# Design review: a minibinder for peptidyl-tRNA hydrolase

Target, peptidyl-tRNA hydrolase: MKQVIVVRSDLEMSKGKIAAQVAHASVIAAFEAYYNHREWFNEWWNSGQKKIVVKVRGEEELVKIYMEAISNGLPASIVRDAGLTELPPGTITAVAIGPAPDDRVDKLTGGLKLL

Starting minibinder, 94 residues: SPITLEFVKRKFEKKVKKLENDEDPSDEEIKLLEFLSALLIWLPIQEDKAESEGEGPPPPSPEDIIDPEMIEQLKKQFGEEIVEEFLKEVKEDD

The predicted pose of the binder on its target:
Amino acid sequence: MKQVIVVRSDLEMSKGKIAAQVAHASVIAAFEAYYNHREWFNEWWNSGQKKIVVKVRGEEELVKIYMEAISNGLPASIVRDAGLTELPPGTITAVAIGPAPDDRVDKLTGGLKLL
Amino acid sequence: SPITLEFVKRKFEKKVKKLENDEDPSDEEIKLLEFLSALLIWLPIQEDKAESEGEGPPPPSPEDIIDPEMIEQLKKQFGEEIVEEFLKEVKEDD
Repeated sequence: MKQVIVVRSDLEMSKGKIAAQVAHASVIAAFEAYYNHREWFNEWWNSGQKKIVVKVRGEEELVKIYMEAISNGLPASIVRDAGLTELPPGTITAVAIGPAPDDRVDKLTGGLKLL
Repeated sequence: SPITLEFVKRKFEKKVKKLENDEDPSDEEIKLLEFLSALLIWLPIQEDKAESEGEGPPPPSPEDIIDPEMIEQLKKQFGEEIVEEFLKEVKEDD
């Protein structure tokens, strides 16, 4: 079981901002798994909550990955910035996929570069 | 209890705001954020279980809400210092 969080490399975010967006995305997707894929959540939670952060170049790729995750019945989240930084309010910054079986998550994210 | 969840939410958001302008956050700060994220997931789940099993004795302290075995798992996963400092802050907020 793993969770993969996808961030945008085209935004000028500090490392701290990236960490914050990753945390928001991770929490929301974990709740989706708890309510909709309880067995996946329980295994992930009890095995150490493995997280991997990867990157894409822009918003279009983020949204596409999110929509593919939803259409495949995977736990997923999409995060918007609240406008507390240099980014415009409502900027999409991150997507989380899982927790889910490694092979299911890898079909969507396995070709993406590590952050 | 709801107060405990609200406290965790406040600490999480405070850490997020602090990190938003940090170009080189320490490993310890990132680990603290991960710990707070884990609590944000776990606490609502425990409230669901308590509600399903009916109303019990008076609301416990934060340590009582978090199962002792879970506290030890959290210490093992995130470090004893992070967990103990958080529990100290919860008591001081009373």

The site on the target is mostly helical. It runs from Lys15, Gly16 and Lys17 past Ala20, Gln21, Ala23, His24 and Val27 to an aromatic group comprising Phe31, Tyr34, Tyr35, Phe41 and Trp45. Loops contribute Gly48, Gln49 and Asp81, and a strand supplies Lys51.

All structures and binding outcomes here are computed, not measured. Each variant is built on the best design so far, called the template, and compared with it. The first template is the starting design, which has no reliable placement on the target.

## S37A/Q73I

In a word, the prediction for S37A/Q73I is worse. Both edits replace polar side chains with nonpolar ones, in binder helices 2 and 3. Neither design docks convincingly, so contacts cannot explain the difference. The template stays.

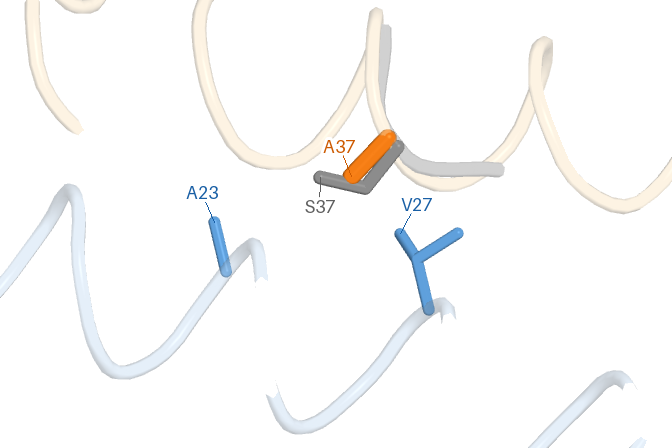
S37A beside target Ala23 and Val27, with the old side chain gray, the new one orange and target residues blue. Each close-up shows one of several predicted models, with close polar atoms joined by dashes; the description keeps to bonds found in a majority of the models.

## P25S/D48N

P25S/D48N versus the template on predicted binding: advantage to the template. A binder loop loses its rigid proline and helix 2 loses a negative charge. Again there is no dependable complex to interpret, and both edits are dropped.

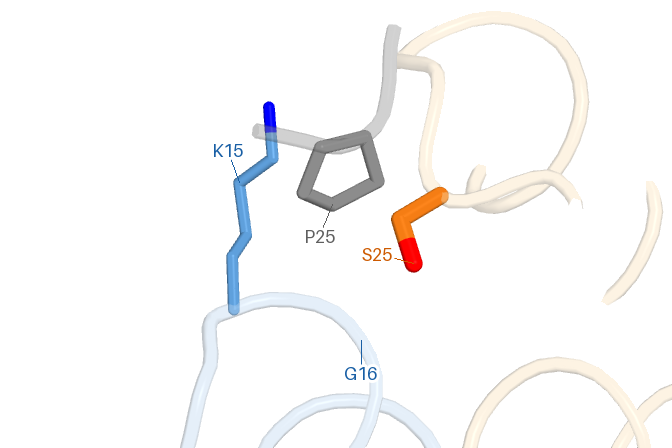
P25S with target Lys15 and Gly16.

## I30L/L40F

Set against the template, I30L/L40F is predicted to bind tighter. The binder now takes a definite position, with both edits in helix 2. Its Phe40 rests against target Val27, while Leu30 just grazes target Lys15 and Ala19. The broad aromatic ring may help seat the helix, although neither edit is tested alone. This variant becomes the template.

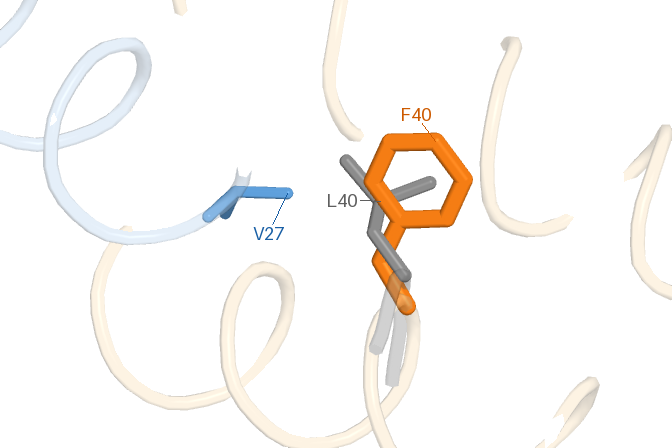
L40F with target Val27.

## E13P/A38I/I45V

The short verdict on E13P/A38I/I45V is a far worse prediction. In the template, binder Glu13 lightly touches target His24, Ala38 skims target Trp45 and Gln49, and Ile45 lies against target Tyr34 and Phe41. The variant cannot be placed reliably. Proline lacks the backbone hydrogen bond donor that helix 1 needs, making it a plausible but unproven cause. No edit is kept.

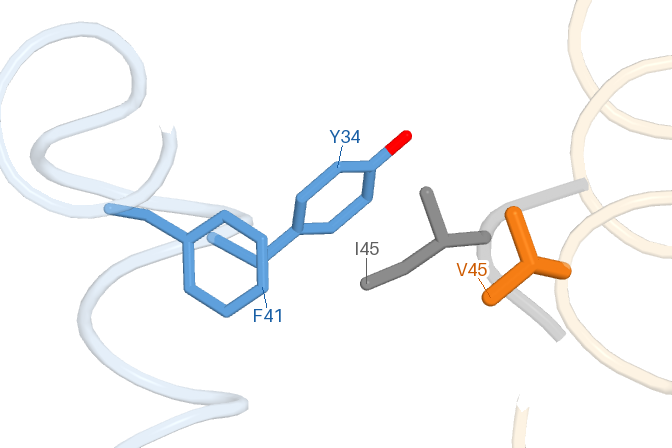
I45V with target Tyr34 and Phe41, the variant superimposed on the template's pose.

## F12M/E13Q

Between F12M/E13Q and the template, modelled binding favors the template, which stays. Binder Phe12 in helix 1 covers target Ala23, His24 and Val27, and neighboring Glu13 brushes the same histidine. After the edits, the docking is uncertain. Flexible methionine may be a poor substitute for a flat ring here, though the lost charge could also matter.

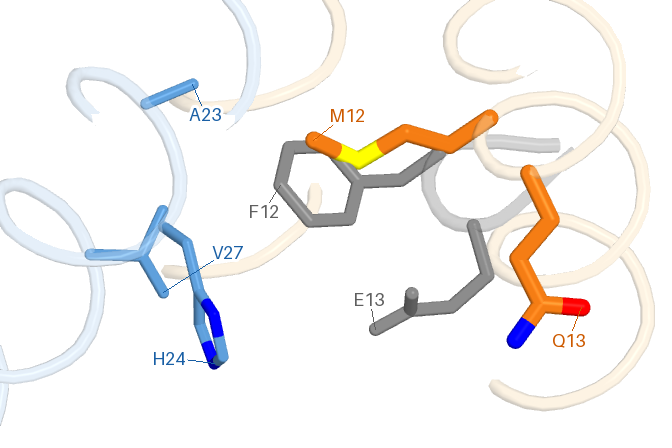
F12M/E13Q with target Ala23, His24 and Val27.

## E20Q/P25I

The E20Q/P25I variant is expected to bind much more weakly than the template. Binder Glu20 in helix 1 sits against target Lys17 and Ala20, forming a salt bridge to that lysine and a hydrogen bond to target Gln21. The binder's loop residue Pro25 meets target Lys15 and Gly16.

Glutamine should ease any repulsion from nearby target Asp81, but it forfeits the salt bridge, and isoleucine may loosen the loop. No clear binding mode remains, and the edits are discarded.

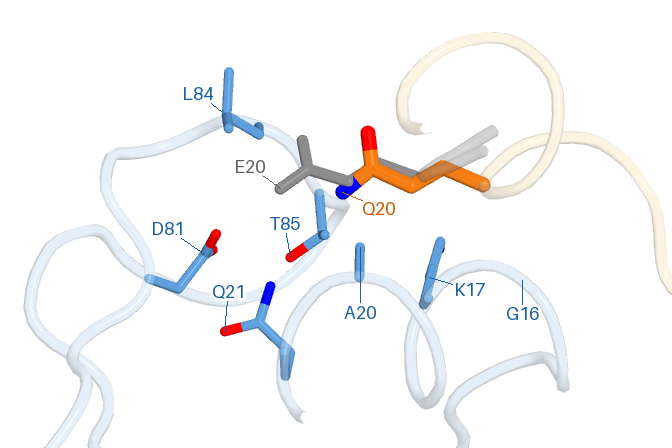
E20Q with target residues including Lys17, Ala20, Gln21 and Asp81.

## V16I/A38E

Summed up in a word, V16I/A38E is computed to be worse. Binder Val16 in helix 1 contacts target Ala20 and His24, while Ala38 lies at the edge of target Trp45 and Gln49. The variant has no settled position. Extra bulk at 16 or a charge beside the tryptophan could be responsible. The template is unchanged.

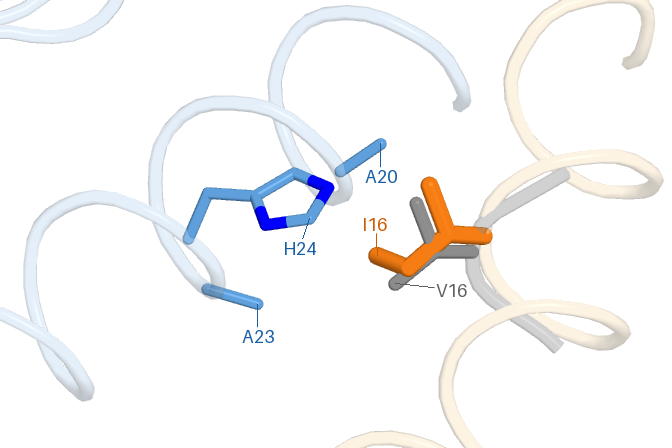
V16I with target Ala20, Ala23 and His24.

## L19Q/D48Y

L19Q/D48Y against the template: the predicted advantage goes to the template. Binder Leu19 in helix 1 covers target Gly16, and Asp48 in helix 2 hydrogen bonds to target Tyr34. Glycine leaves its backbone exposed for a leucine to lie on, so polar glutamine may fit less well, while tyrosine may be too large to replace the aspartate. Placement becomes unreliable, and neither edit is retained.

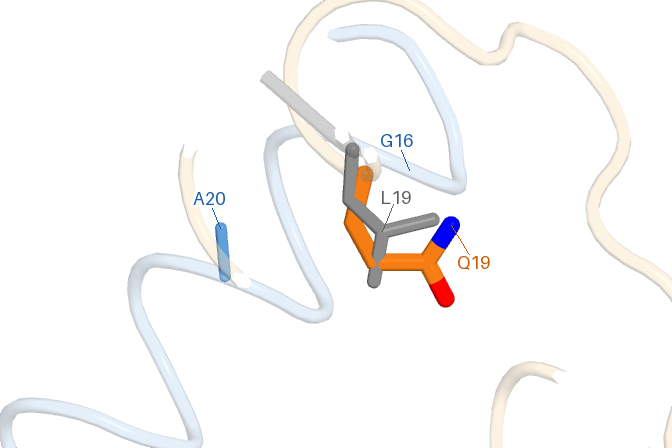
L19Q with target Gly16 and Ala20.

## E20A/S37E/I45V

Compared with the template, E20A/S37E/I45V is predicted to bind far more weakly. Alanine at binder position 20 cannot make the polar links to target Lys17 and Gln21. Binder Ser37, which just reaches target Ala23 and Val27, becomes a larger, charged residue beside nonpolar surface. Valine shortens the side chain facing target Tyr34 and Phe41. Any of these might contribute to the loss of a credible complex, and all are set aside.

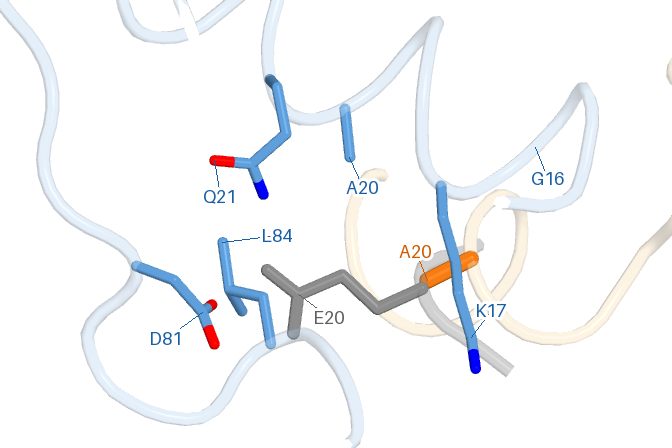
E20A with target residues including Lys17, Ala20 and Gln21.

## V16A/A38T

For V16A/A38T, the one-word prediction is better. Binder Ala16 retains only a light touch on target Ala20 and His24, while Thr38 packs against target Trp45, which alanine scarcely reached. Threonine may fill a small gap, and the smaller residue at 16 may let helix 1 settle, but their shares cannot be separated. Both enter the template.

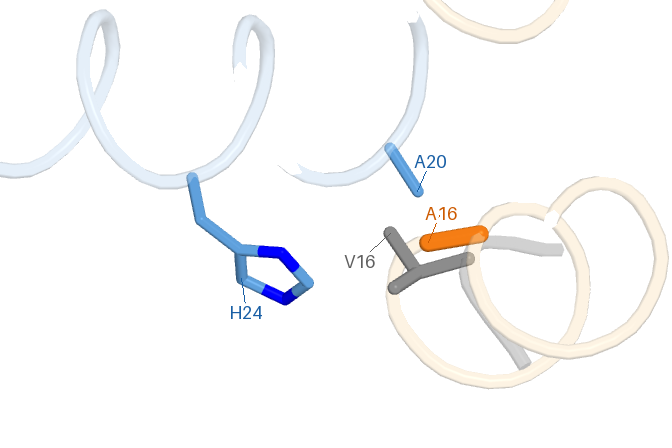
V16A with target Ala20 and His24.

## S37A/I45V/E92K

S37A/I45V/E92K versus the template on modelled binding: roughly a tie. Binder Ala37 still grazes target Val27, and Val45 keeps the contacts with target Tyr34 and Phe41. Position 92 in binder helix 4 has no persistent contact with either charge. Valine thus looks tolerable at 45, suggesting that its companion edits drove the earlier losses, although the template has changed since. The edits are not adopted.

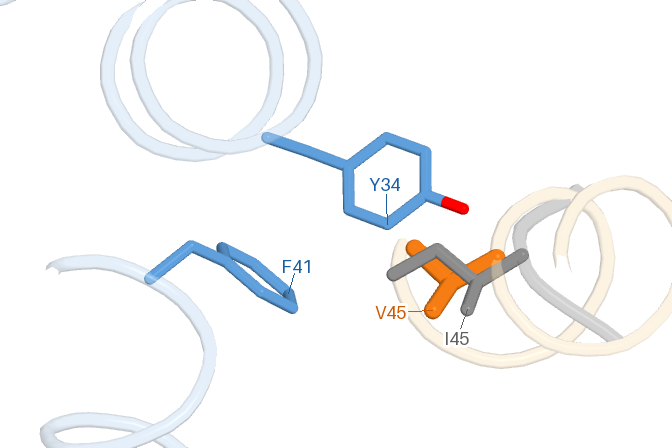
I45V with target Tyr34 and Phe41.

## F12H/E20I

The F12H/E20I variant is computed to bind much more weakly than the template. Histidine puts a smaller, more polar ring where binder Phe12 covers target Ala23, His24 and Val27. Isoleucine cannot reproduce the hydrogen bond from binder Glu20 to target Gln21, or complement the charge of target Lys17. Each edit appears to mismatch its surroundings, and no trustworthy docking emerges. The template stands.

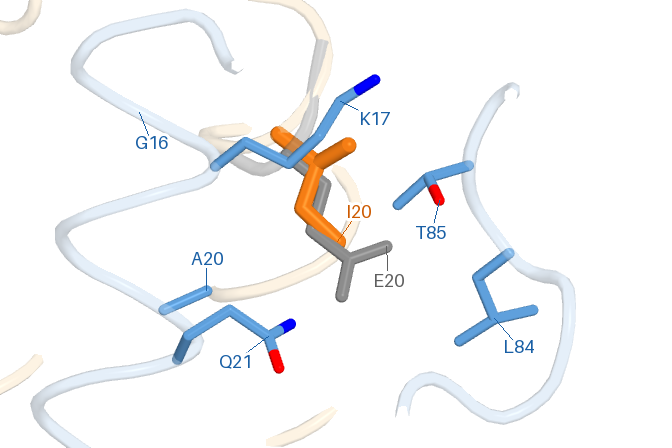
E20I with target residues including Lys17, Ala20 and Gln21.

## D22N/E34M

In a word, D22N/E34M is predicted to be worse. In the binder loop, Asn22 keeps the hydrogen bond to target Gly16, as suits a link between backbones. In helix 2, Met34 gives up the salt bridge from Glu34 to target Lys51 and finds no stable contact. Binder Glu13 also loses its hydrogen bond to target His24. These losses point toward E34M without isolating it, and neither edit goes forward.

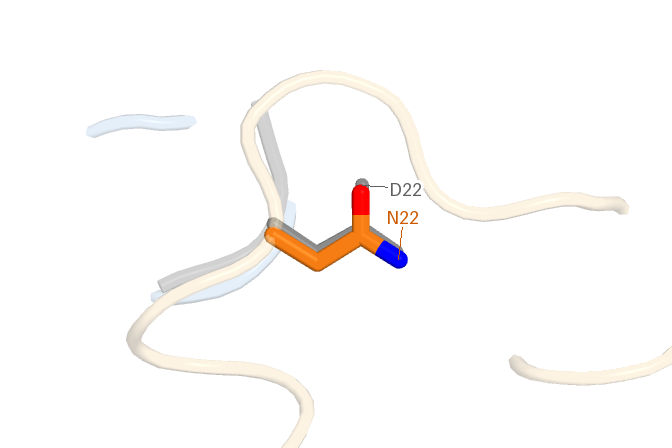
D22N, with no target residue near enough to be drawn.

## I41L/Q77A

I41L/Q77A against the template: a large predicted advantage to the template. Binder Ile41 in helix 2 nestles among target Val27, Ala30, Phe41 and Trp45, and Gln77 in helix 3 hydrogen bonds to target Gln49. Leucine branches differently and may fit this pocket poorly, while alanine cannot make that bond. The variant lacks a well-defined placement and is dropped.

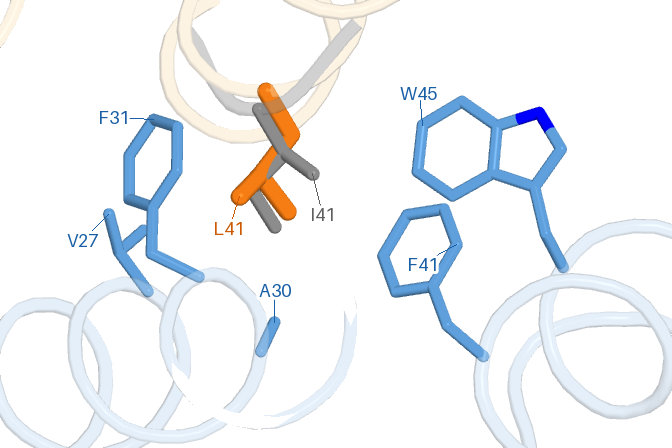
I41L with target Val27, Ala30, Phe31, Phe41 and Trp45.

## P44M/M70F/Q77K

Relative to the template, P44M/M70F/Q77K is predicted to bind far tighter. Binder Pro44 contacts only target Phe31, whereas Met44 also reaches target Tyr34 and Tyr35. Removing proline may steady helix 2 as well. In helix 3, Phe70 lies against target Trp45, which Met70 hardly touched, and binder Ile45 gains contact with the same ring.

Binder Lys77 keeps a hydrogen bond to target Gln49 and adds one to the backbone of target Gly48, despite the like charge of target Lys51 nearby. Fuller coverage of the aromatic patch is a likely explanation, but no edit can take sole credit. All three join the template.

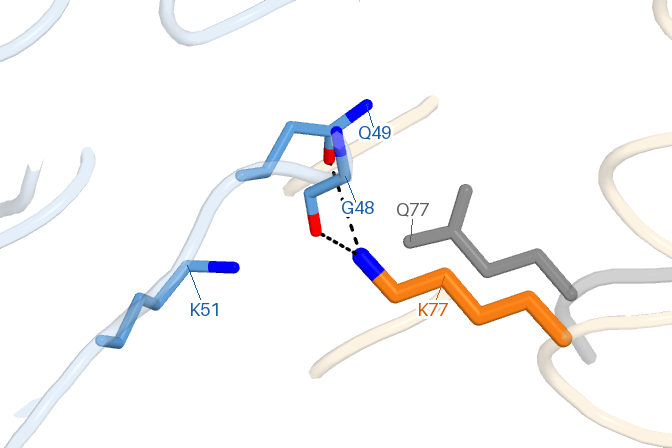
Q77K with target Gly48, Gln49 and Lys51.

## A16Y/E20H

Put briefly, the prediction for A16Y/E20H is far worse. Binder Tyr16 presses on target Ala20 and His24 and hydrogen bonds to target Gln21 and His24. Binder His20 still bonds to target Gln21 but lacks the salt bridge to target Lys17.

Elsewhere, target His24 loses its packing with binder Phe12 and its hydrogen bond with binder Glu13, and binder Ile45 no longer packs against target Trp45. The tyrosine may win its contacts by displacing its neighbors, compounding the lost charge pair. The template is kept.

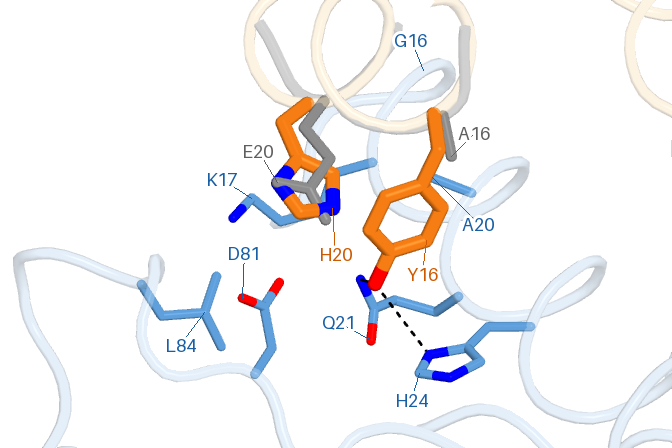
A16Y/E20H with target residues including Lys17, Ala20, Gln21 and His24.

## The final design

The best design carries V16A/I30L/A38T/L40F/P44M/M70F/Q77K. It is predicted to bind far better than the start, with a confidently modelled interface.

Final sequence: SPITLEFVKRKFEKKAKKLENDEDPSDEELKLLEFLSTLFIWLMIQEDKAESEGEGPPPPSPEDIIDPEFIEQLKKKFGEEIVEEFLKEVKEDD

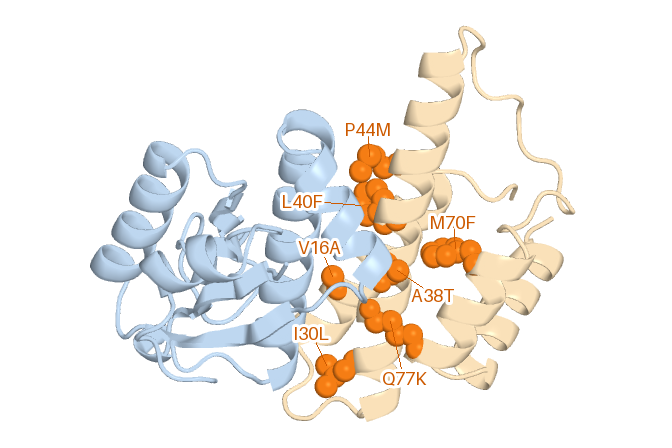
The whole final complex, with the target pale blue, the binder pale orange and side chains that differ from the start as orange spheres.

## What this target wants from a binder

The predictions favor broad hydrophobic coverage of target Val27 and the aromatic patch. Binder Phe40, Ile41, Met44 and Ile45 supply it from helix 2, while Thr38, Trp42 and Phe70 help surround target Trp45. The favored combination has aromatic rings at binder positions 40 and 70, a long nonpolar chain at 44, and beta-branched residues at 41 and 45. Threonine appears to suit 38, where variants with isoleucine or glutamate fare worse.

Along the target's alanine-rich helix, the predictions favor binder Phe12, Leu19 and Pro25, with small residues at 16 and 37. Polar links complete the interface: binder Glu20, Glu34 and Asp48 pair with target Lys17, Lys51 and Arg38, respectively. Hydrogen bonds join binder Glu13 to target His24, the binder backbone at 22 to target Gly16, and binder Lys77 to target Gly48 and Gln49.

The predictions argue most consistently against replacing binder Glu20, since every variant that does so fares far worse. They also discourage removing the other interface acids, adding bulk at 16, placing charge at 37 or 38, and introducing proline into helix 1. Because the edits always come in groups, each preference for a single position remains an inference.